# Designing a minibinder against a bacterial cyclase

The target is a bacterial cyclase, possibly just one domain of it. The site considered here is a largely hydrophobic surface formed by a helical stretch and neighbouring strands and loops.

Target sequence: MHYSHRFTVKAPLSLVADFHRRSNSMGAITPPPIRARIHSAPESLQEGDRMDFTLWLGPVPVRWVAQIEQVTSHGFVDRQLKGPFATWVHRHTFAAIDEETTAVIDEVDATLHPNWFWKLVGLSMWLGLPILFAYRGWKTRRILESEMKAQTRA

The starting binder has 63 residues and three helices: DDEPRFEVASAVFFSFFIFPSGDLGSEEERERFIRYFRFLERKVKGRNPKAAEIYRKLIALLQ

Backbone model:
């Protein structure tokens, strides 16, 4: 299964990339009916780092361990080590449109878990990806464009 | 397009509140989920045939 999403944000590439590497940004951009709880993660994610967290789908705790790979100034990959999918690879790409505007590109490749219950969980999350990434894009723009305005620099 | 997906995703998410997590992975729970999605598929197929197709694919994956 493959999913792709793209949005733009009025912020420099370095700010956008740094925001996505902050481990606490996940909670800030997760849609409200899903709750995210980080158990263990570095404050800033680097090559080989792991994030251990739980996503609450209502009463269902979905434990997830992600490993950060292929870190560059223009992107990174997060790969599921443990979670609701058999495989899950999420590629983040940041591309400068100009000095003040960045495109954020998300690409997800996944396969469903062999267990029927986790297959159901994974499928529900997969079907909801358009809503998830639309919310993430909106929230990312609000956070970063507000930070740019507060800095009052041109 | 995305409306049939959102309908099914919402229904699957809501099903987690209906079917408590105490017996996760049991055969009885799997059959209750399948029966629920069959009911939803039948309820929507005249109104939203693309959502009904997604429910059928979902049911097939649970079997």
């Amino acid at each position: 299964m493959h999913y792709s999403h793209r949005f733009t944000v009025k912020a420099p590439l370095s700010l956008v990339a740094d925001f996505h590497r902050r481990s606490n940004s996940m909670g800030a951009i997760t849609p409200p009916p899903i709750r995210a709880r980080i158990h263990s993660a570095p404050e800033s994610l680097q090559e080989g780092d792991r994030m251990d967290f739980t996503l609450w789908l209502g009463p269902v705790p979905v434990r997830w361990v992600a490993q950060i790979e292929q870190v560059t100034s223009h992107g990174f990959v997060d790969r599921q080590l443990k979670g609701p999918f058999a495989t899950w690879v999420h590629r983040h790409t940041f591309a400068a449109i100009d000095e003040e505007t960045t495109a954020v590109i998300d690409e997800v490749d996944a396969t469903l878990h062999p267990n029927w219950f986790w297959k159901l969980v994974g499928l529900s999350m997969w079907l909801g990806l358009p809503i998830l990434f639309a919310y993430r894009g909106w929230k990312t723009r609000r956070i970063l464009e507000s930070e740019m305005k507060a800095q009052t620099r041109a | 397009d995305d409306e049939p997906r959102f309908e099914v995703a919402s229904a699957v998410f809501f099903s987690f509140f209906i079917f408590p997590s105490g017996d996760l992975g049991s055969e009885e729970e799997r059959e209750r989920f399948i029966r629920y999605f069959r009911f939803l598929e039948r309820k929507v197929k005249g109104r939203n045939p693309k959502a009904a197709e997604i429910y059928r694919k979902l049911i097939a994956l649970l079997q």

All structures here are computed, and every verdict on binding is a prediction from a modelled interface, not a measurement. Each mutant is built on the best design so far and compared with it. We begin with the starting binder, which cannot be placed reliably on the target.

## The binder's first helix and loop

How does F6M+V8F+F16N affect the bound state? It is predicted to be destabilised. The binder's first helix loses two aromatic rings, gains another and acquires a polar amide. Neither version docks convincingly, so contacts cannot say which replacement matters.

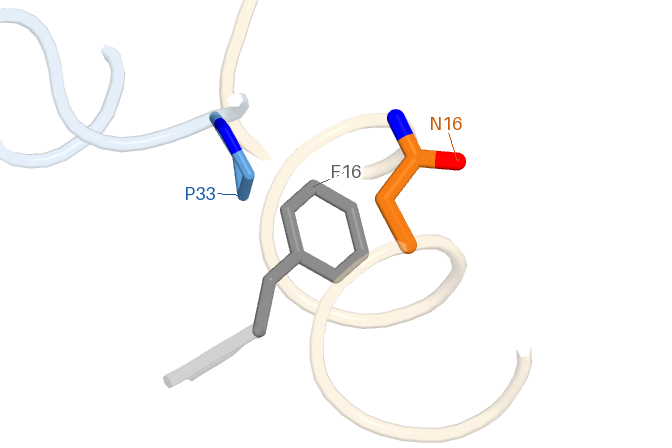
F16N near target Pro33, with the old side chain in gray, the new one in orange and the target in blue. Throughout, dashed lines are the polar contacts of just the one model drawn; the text goes by what most predictions agree on, which may be fewer bonds.

Does R5Y+F6Y+G25I strengthen binding? No, predicted binding gets weaker. Two tyrosines enter the binder's first helix, removing a positive charge, and a branched residue replaces a flexible loop glycine. The placement stays uncertain.

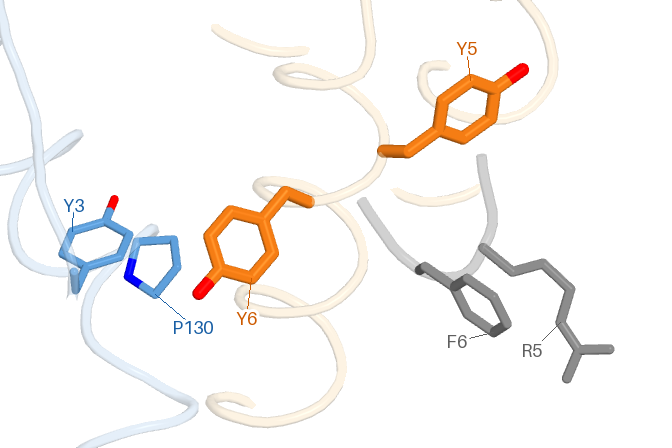
R5Y and F6Y, shown with target Tyr3 and Pro130.

Should you prioritize V8E+V12Y+L24F when choosing binders to make? No, expected binding falls. The binder's first helix trades two compact valines for an acid and a large ring, and its loop gains a ring too. No dependable interface emerges.

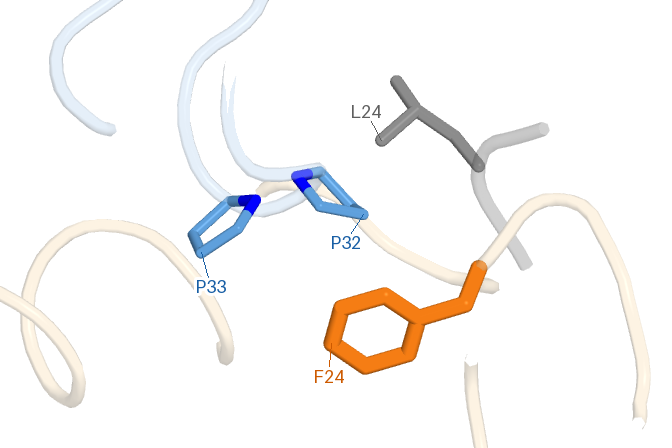
L24F, shown with target Pro32 and Pro33.

Is F6W+F13G+G25A a stronger or weaker binder than the best design so far? Weaker, by prediction. Glycine at binder position 13 removes a side chain and tends to loosen helices, but it arrives with a bulkier ring at 6 and an added loop methyl, so the cause is unresolved.

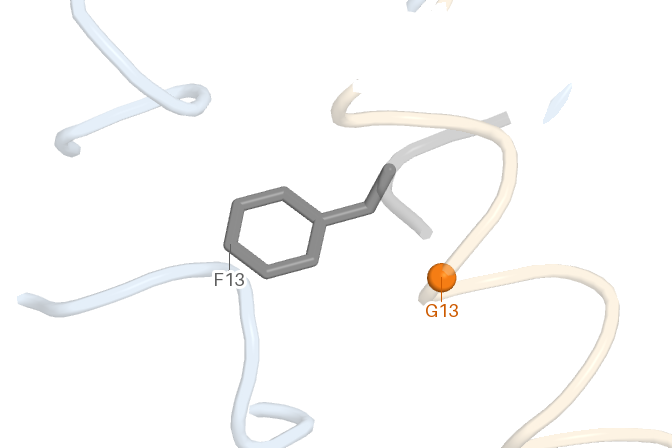
F13G, with no target residue near enough to draw.

What does F6V+F16Y+L61A do to the bound state? The model destabilises it. Hydrophobic side chains shrink in the binder's first and third helices, while position 16 gains a hydroxyl. Again there are no trustworthy contacts to interpret.

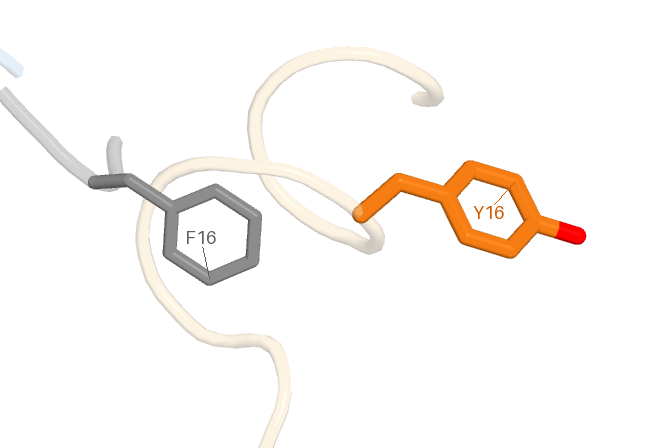
F16Y, with no target residue within drawing range.

## Side chains across the binder's helices

Does F33M tighten binding? No, it is predicted to weaken it. A flexible chain replaces a flat ring in the binder's second helix. Both are hydrophobic, so shape may matter, though the docking is too uncertain to show how.

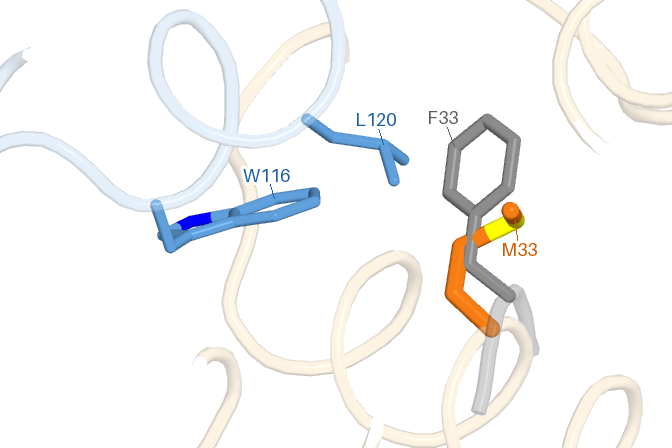
F33M, shown with target Trp116 and Leu120.

Is F13Y worth prioritizing? No, predicted binding drops. The only addition is a hydroxyl on a ring in the binder's first helix. Such a group is costly to bury without a partner, but the unsettled placement leaves that explanation a guess.

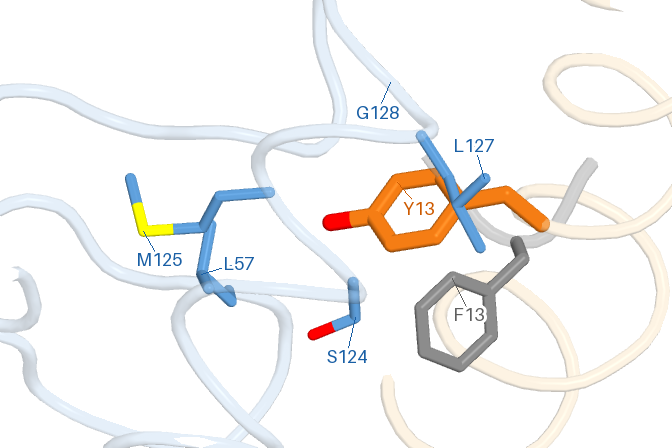
F13Y, shown with target Leu57, Ser124, Met125, Leu127 and Gly128.

Is F13M stronger or weaker than the best design so far? Neither, as its predicted binding is about on par. Together with the tyrosine result, this tentatively suggests that binder position 13 cares more about staying nonpolar than staying aromatic. The mutant still lacks a reliable placement and is not kept.

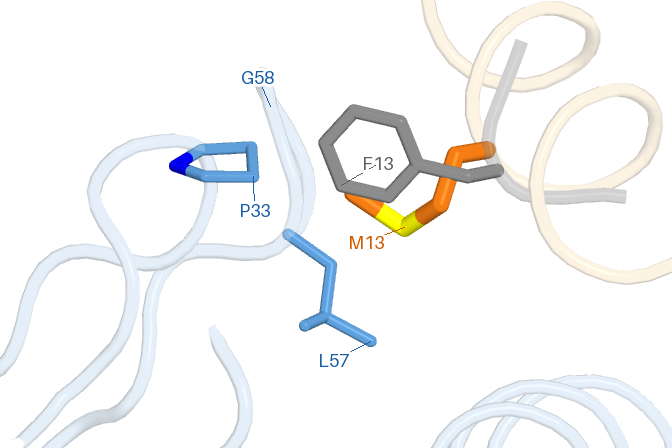
F13M, shown with target Pro33, Leu57 and Gly58.

How would you describe the effect of S21D+G25L+I54V on the bound state? It is computed to be less stable. The binder's loop gains a charge and loses a glycine, and a third-helix side chain gets shorter. Contacts offer no explanation.

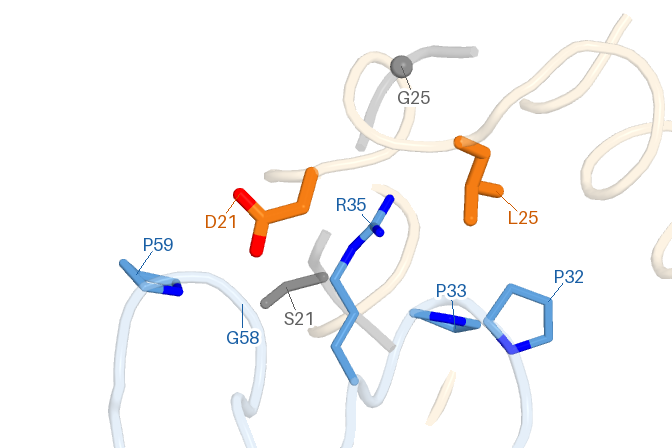
S21D and G25L, shown with target Pro32, Pro33, Arg35, Gly58 and Pro59.

Does R30I strengthen binding? No, modelled binding weakens. A long, charged side chain in the binder's second helix becomes short and greasy, and that extra hydrophobicity does not settle the binder on the target.

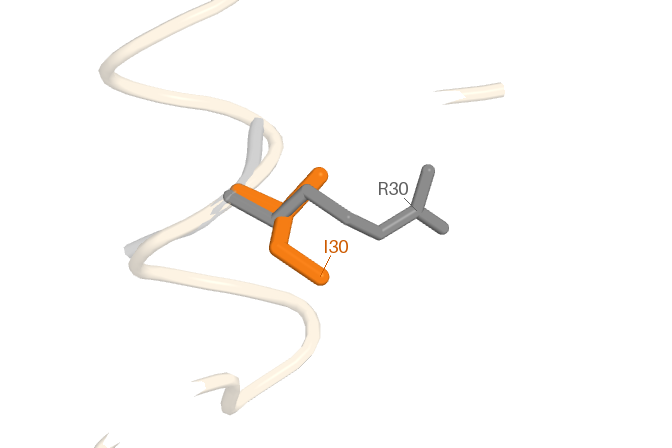
R30I, with no target residue close enough to show.

Should F13Y+E29D+F33L move up your queue? No, expected binding declines. The tyrosine, already unfavourable alone, comes with a shorter acid and a lost ring in the binder's second helix. These do not rescue it, and the docking remains doubtful.

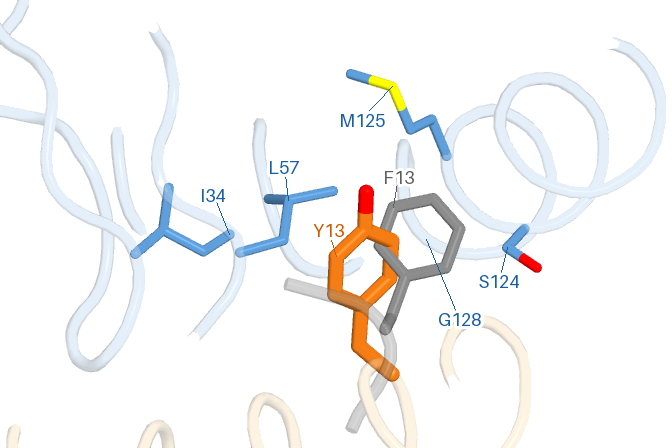
F13Y, shown with target Ile34, Leu57, Ser124, Met125 and Gly128.

Does F6L bind more or less strongly than the best design so far? Less strongly, in the prediction. Position 6 in the binder's first helix stays hydrophobic but loses its ring. With neither placement secure, no particular contact can be blamed.

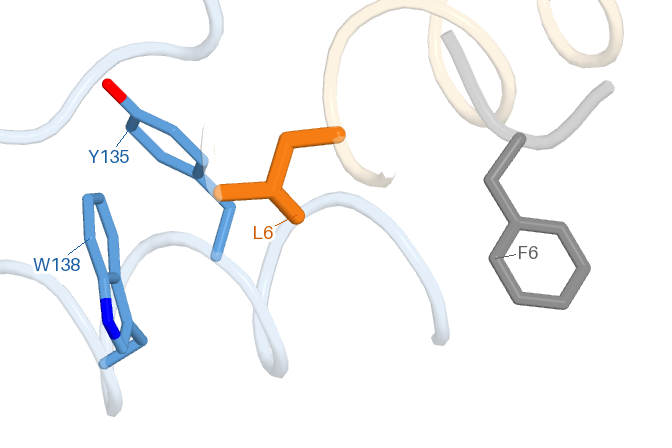
F6L, shown with target Tyr135 and Trp138.

How does the bound state respond to A9T+S21Y+F33D? It is predicted to be destabilised. The binder gains a threonine in its first helix and a tyrosine in its loop, while an acid replaces a second-helix ring. That last change is chemically the most drastic, but its effect is not isolated.

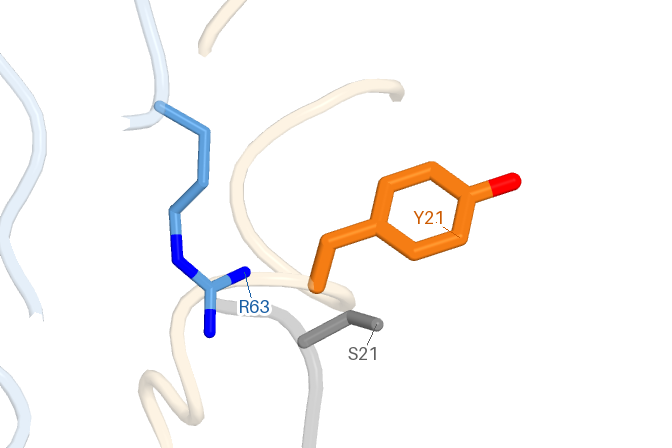
S21Y, shown with target Arg63.

Does F17V improve binding? No, predicted binding is weaker. Valine offers less surface than phenylalanine and is less suited to a helix such as the binder's first. Either could matter, but no reliable contacts decide between them.

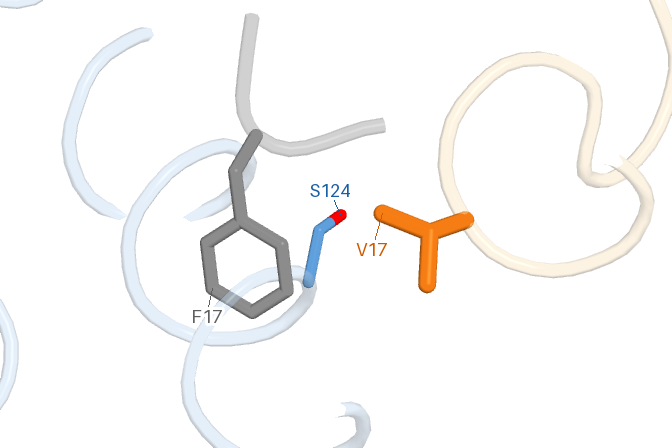
F17V, shown with target Ser124.

## The loop between the binder's first two helices

Should you prioritize L24A? Yes, predicted binding rises by a large margin, and this becomes the best design so far. The binder now has a credible placement, with its first helix lying against target Leu57, Gly58, Pro59, Leu120 and Leu127.

The binder's Ala24 itself only grazes target Asn115 and Phe117, so its own contacts hardly explain the gain. Leucine may have crowded the approach or favoured a different loop shape. The earlier mutant with phenylalanine here fits that reading, although it carried other replacements too.

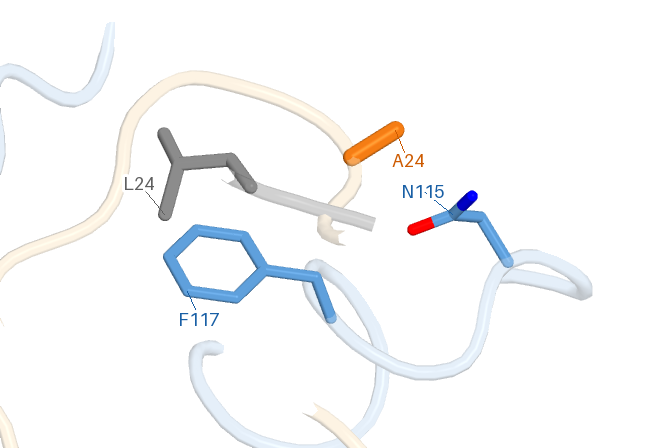
L24A, shown with target Asn115 and Phe117.

## Along the docked first helix

Is A9S+F13I+F17Y stronger or weaker than the best design so far? Stronger, by prediction, and all three replacements are carried forward with L24A.

The binder's Ala9 rested against target Leu127. Ser9 keeps that contact and adds hydrogen bonds to target Ser124, involving both side-chain and backbone groups. Serine is small enough for a close approach and has a hydroxyl that can pair with this polar spot amid hydrophobic residues.

The binder's Ile13 keeps the contact Phe13 made with target Leu57 but gives up Gly58, while its Tyr17 covers target Gly58 and Pro59 as Phe17 did. Elsewhere, the binder's Arg5 gains a hydrogen bond to the backbone of target Leu127, and its Leu58 loses contact with target Leu123. The new hydrogen bonds are a plausible source of the gain, but no single replacement can be credited.

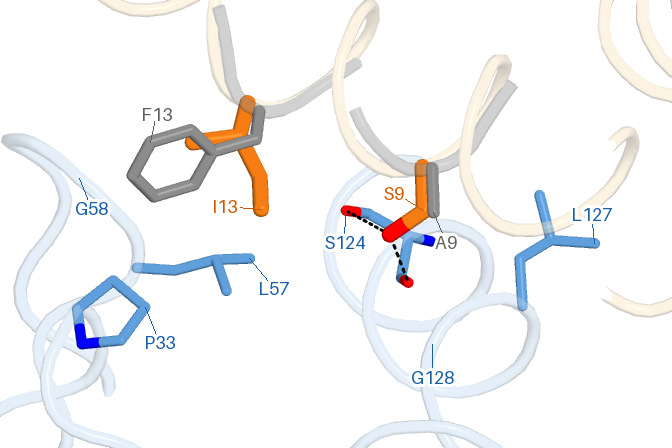
A9S and F13I, shown with target Pro33, Leu57, Gly58, Ser124, Leu127 and Gly128.

What does V12I do to the bound state? Its predicted stability is essentially unaltered, so valine stays. Both branched side chains at binder position 12 lie against target Leu120 and Ser124. The extra carbon finds no new partner, which suggests that valine already covers this patch adequately.

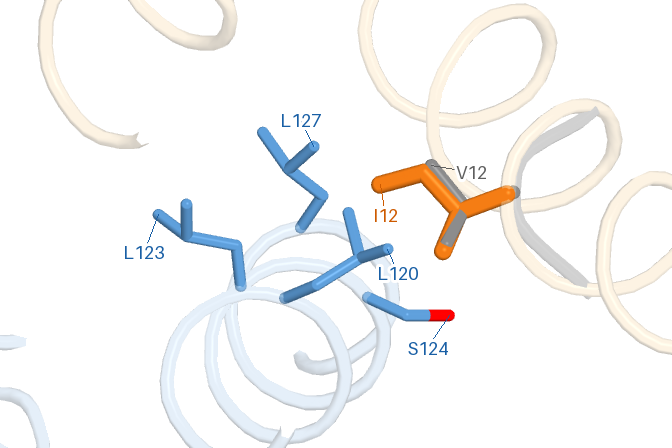
V12I, shown with target Leu120, Leu123, Ser124 and Leu127.

Does F6A strengthen binding? No, predicted binding stays about the same, and phenylalanine is retained. The binder's Phe6 leans on target Ile131, which alanine only brushes, and the binder's Ser9 loses the hydrogen bond from its backbone to target Ser124.

These losses cost little, so the ring seems dispensable in this arrangement. F6L was unfavourable earlier, but in a binder with no settled placement, so the two results need not reflect the same contacts.

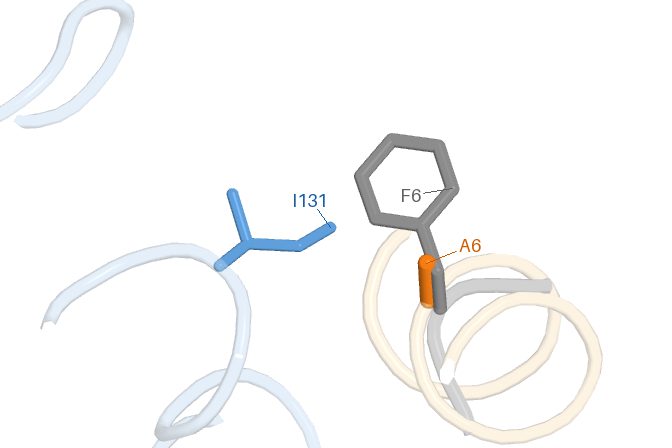
F6A, shown with target Ile131.

Should you prioritize F16D? No, predicted binding falls sharply, and the mutant is dropped. The binder's Phe16 nestles among target Pro59, Val60, Phe117, Leu120 and Val121, bridging the strand-and-loop side of the site and its helical side. With aspartate, the binder can no longer be placed reliably.

The likely reason is that a short, charged group neither fills this hydrophobic pocket nor tolerates burial in it. The earlier mutants with asparagine or tyrosine here also fared worse, though they were undocked and had other replacements.

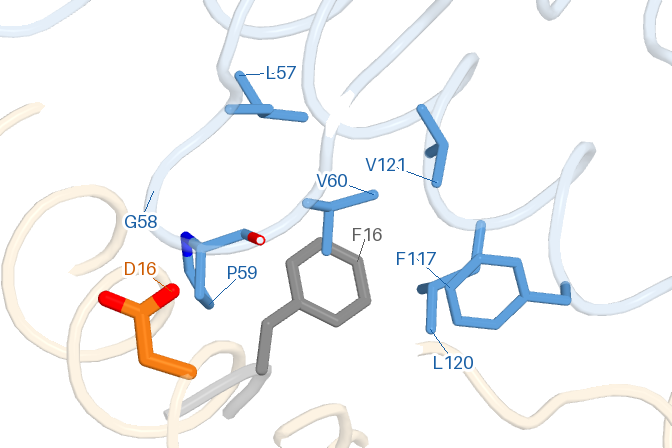
F16D, shown with target Leu57, Gly58, Pro59, Val60, Phe117, Leu120 and Val121.

## The assembled interface

The best design overall carries A9S+F13I+F17Y+L24A. It is predicted to bind far better than the starting binder, and its interface is modelled with confidence.

Final sequence: DDEPRFEVSSAVIFSFYIFPSGDAGSEEERERFIRYFRFLERKVKGRNPKAAEIYRKLIALLQ

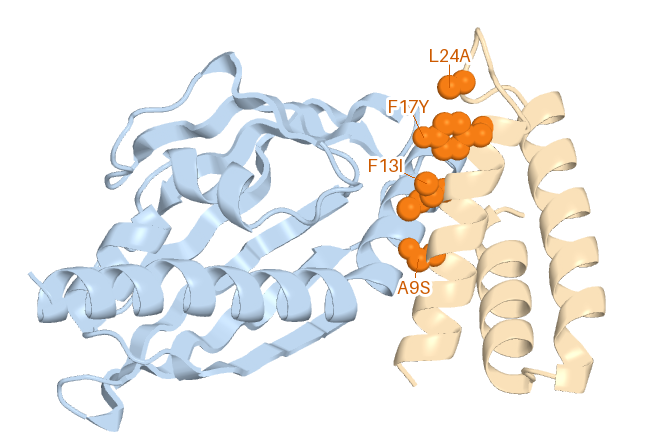
The final complex, with the target pale blue, the binder pale orange and the side chains that differ from the start as orange spheres.

The predictions favor a binder whose first helix lays hydrophobic side chains along the site. The clearest anchor is a large nonpolar ring at binder position 16, in the pocket lined by target Pro59, Val60, Phe117, Leu120 and Val121. Around it, the binder uses valine or isoleucine at 12 against target Leu120, a nonpolar residue at 13 against target Leu57, and an aromatic ring at 17 over target Gly58 and Pro59.

Polar groups appear useful where they have partners. The binder's Ser9 bonds to target Ser124, and its Arg5 to the backbone of target Trp126 and Leu127, though neither was tested alone. In the loop, the predictions favor a small residue at binder position 24, beside target Phe117.

The other helices complete the modelled interface. Target Trp116 takes a backbone hydrogen bond from the binder's Gly25 and is flanked by its Glu29, Arg30, Phe33 and Leu62. The binder's Phe33, Phe37, Leu58 and Leu62 gather around target Leu120, while its Ile54 meets target Leu127 and its Leu61 meets target Leu112 and Leu123.

Above all, the predictions argue against a negative charge at binder position 16 and a bulky residue at 24. More tentatively, they disfavor tyrosine at 13, valine at 17, isoleucine at 30 and loss of the ring at 33. Extra bulk at 12 brings no predicted benefit, and the ring at 6 appears optional once the binder is docked.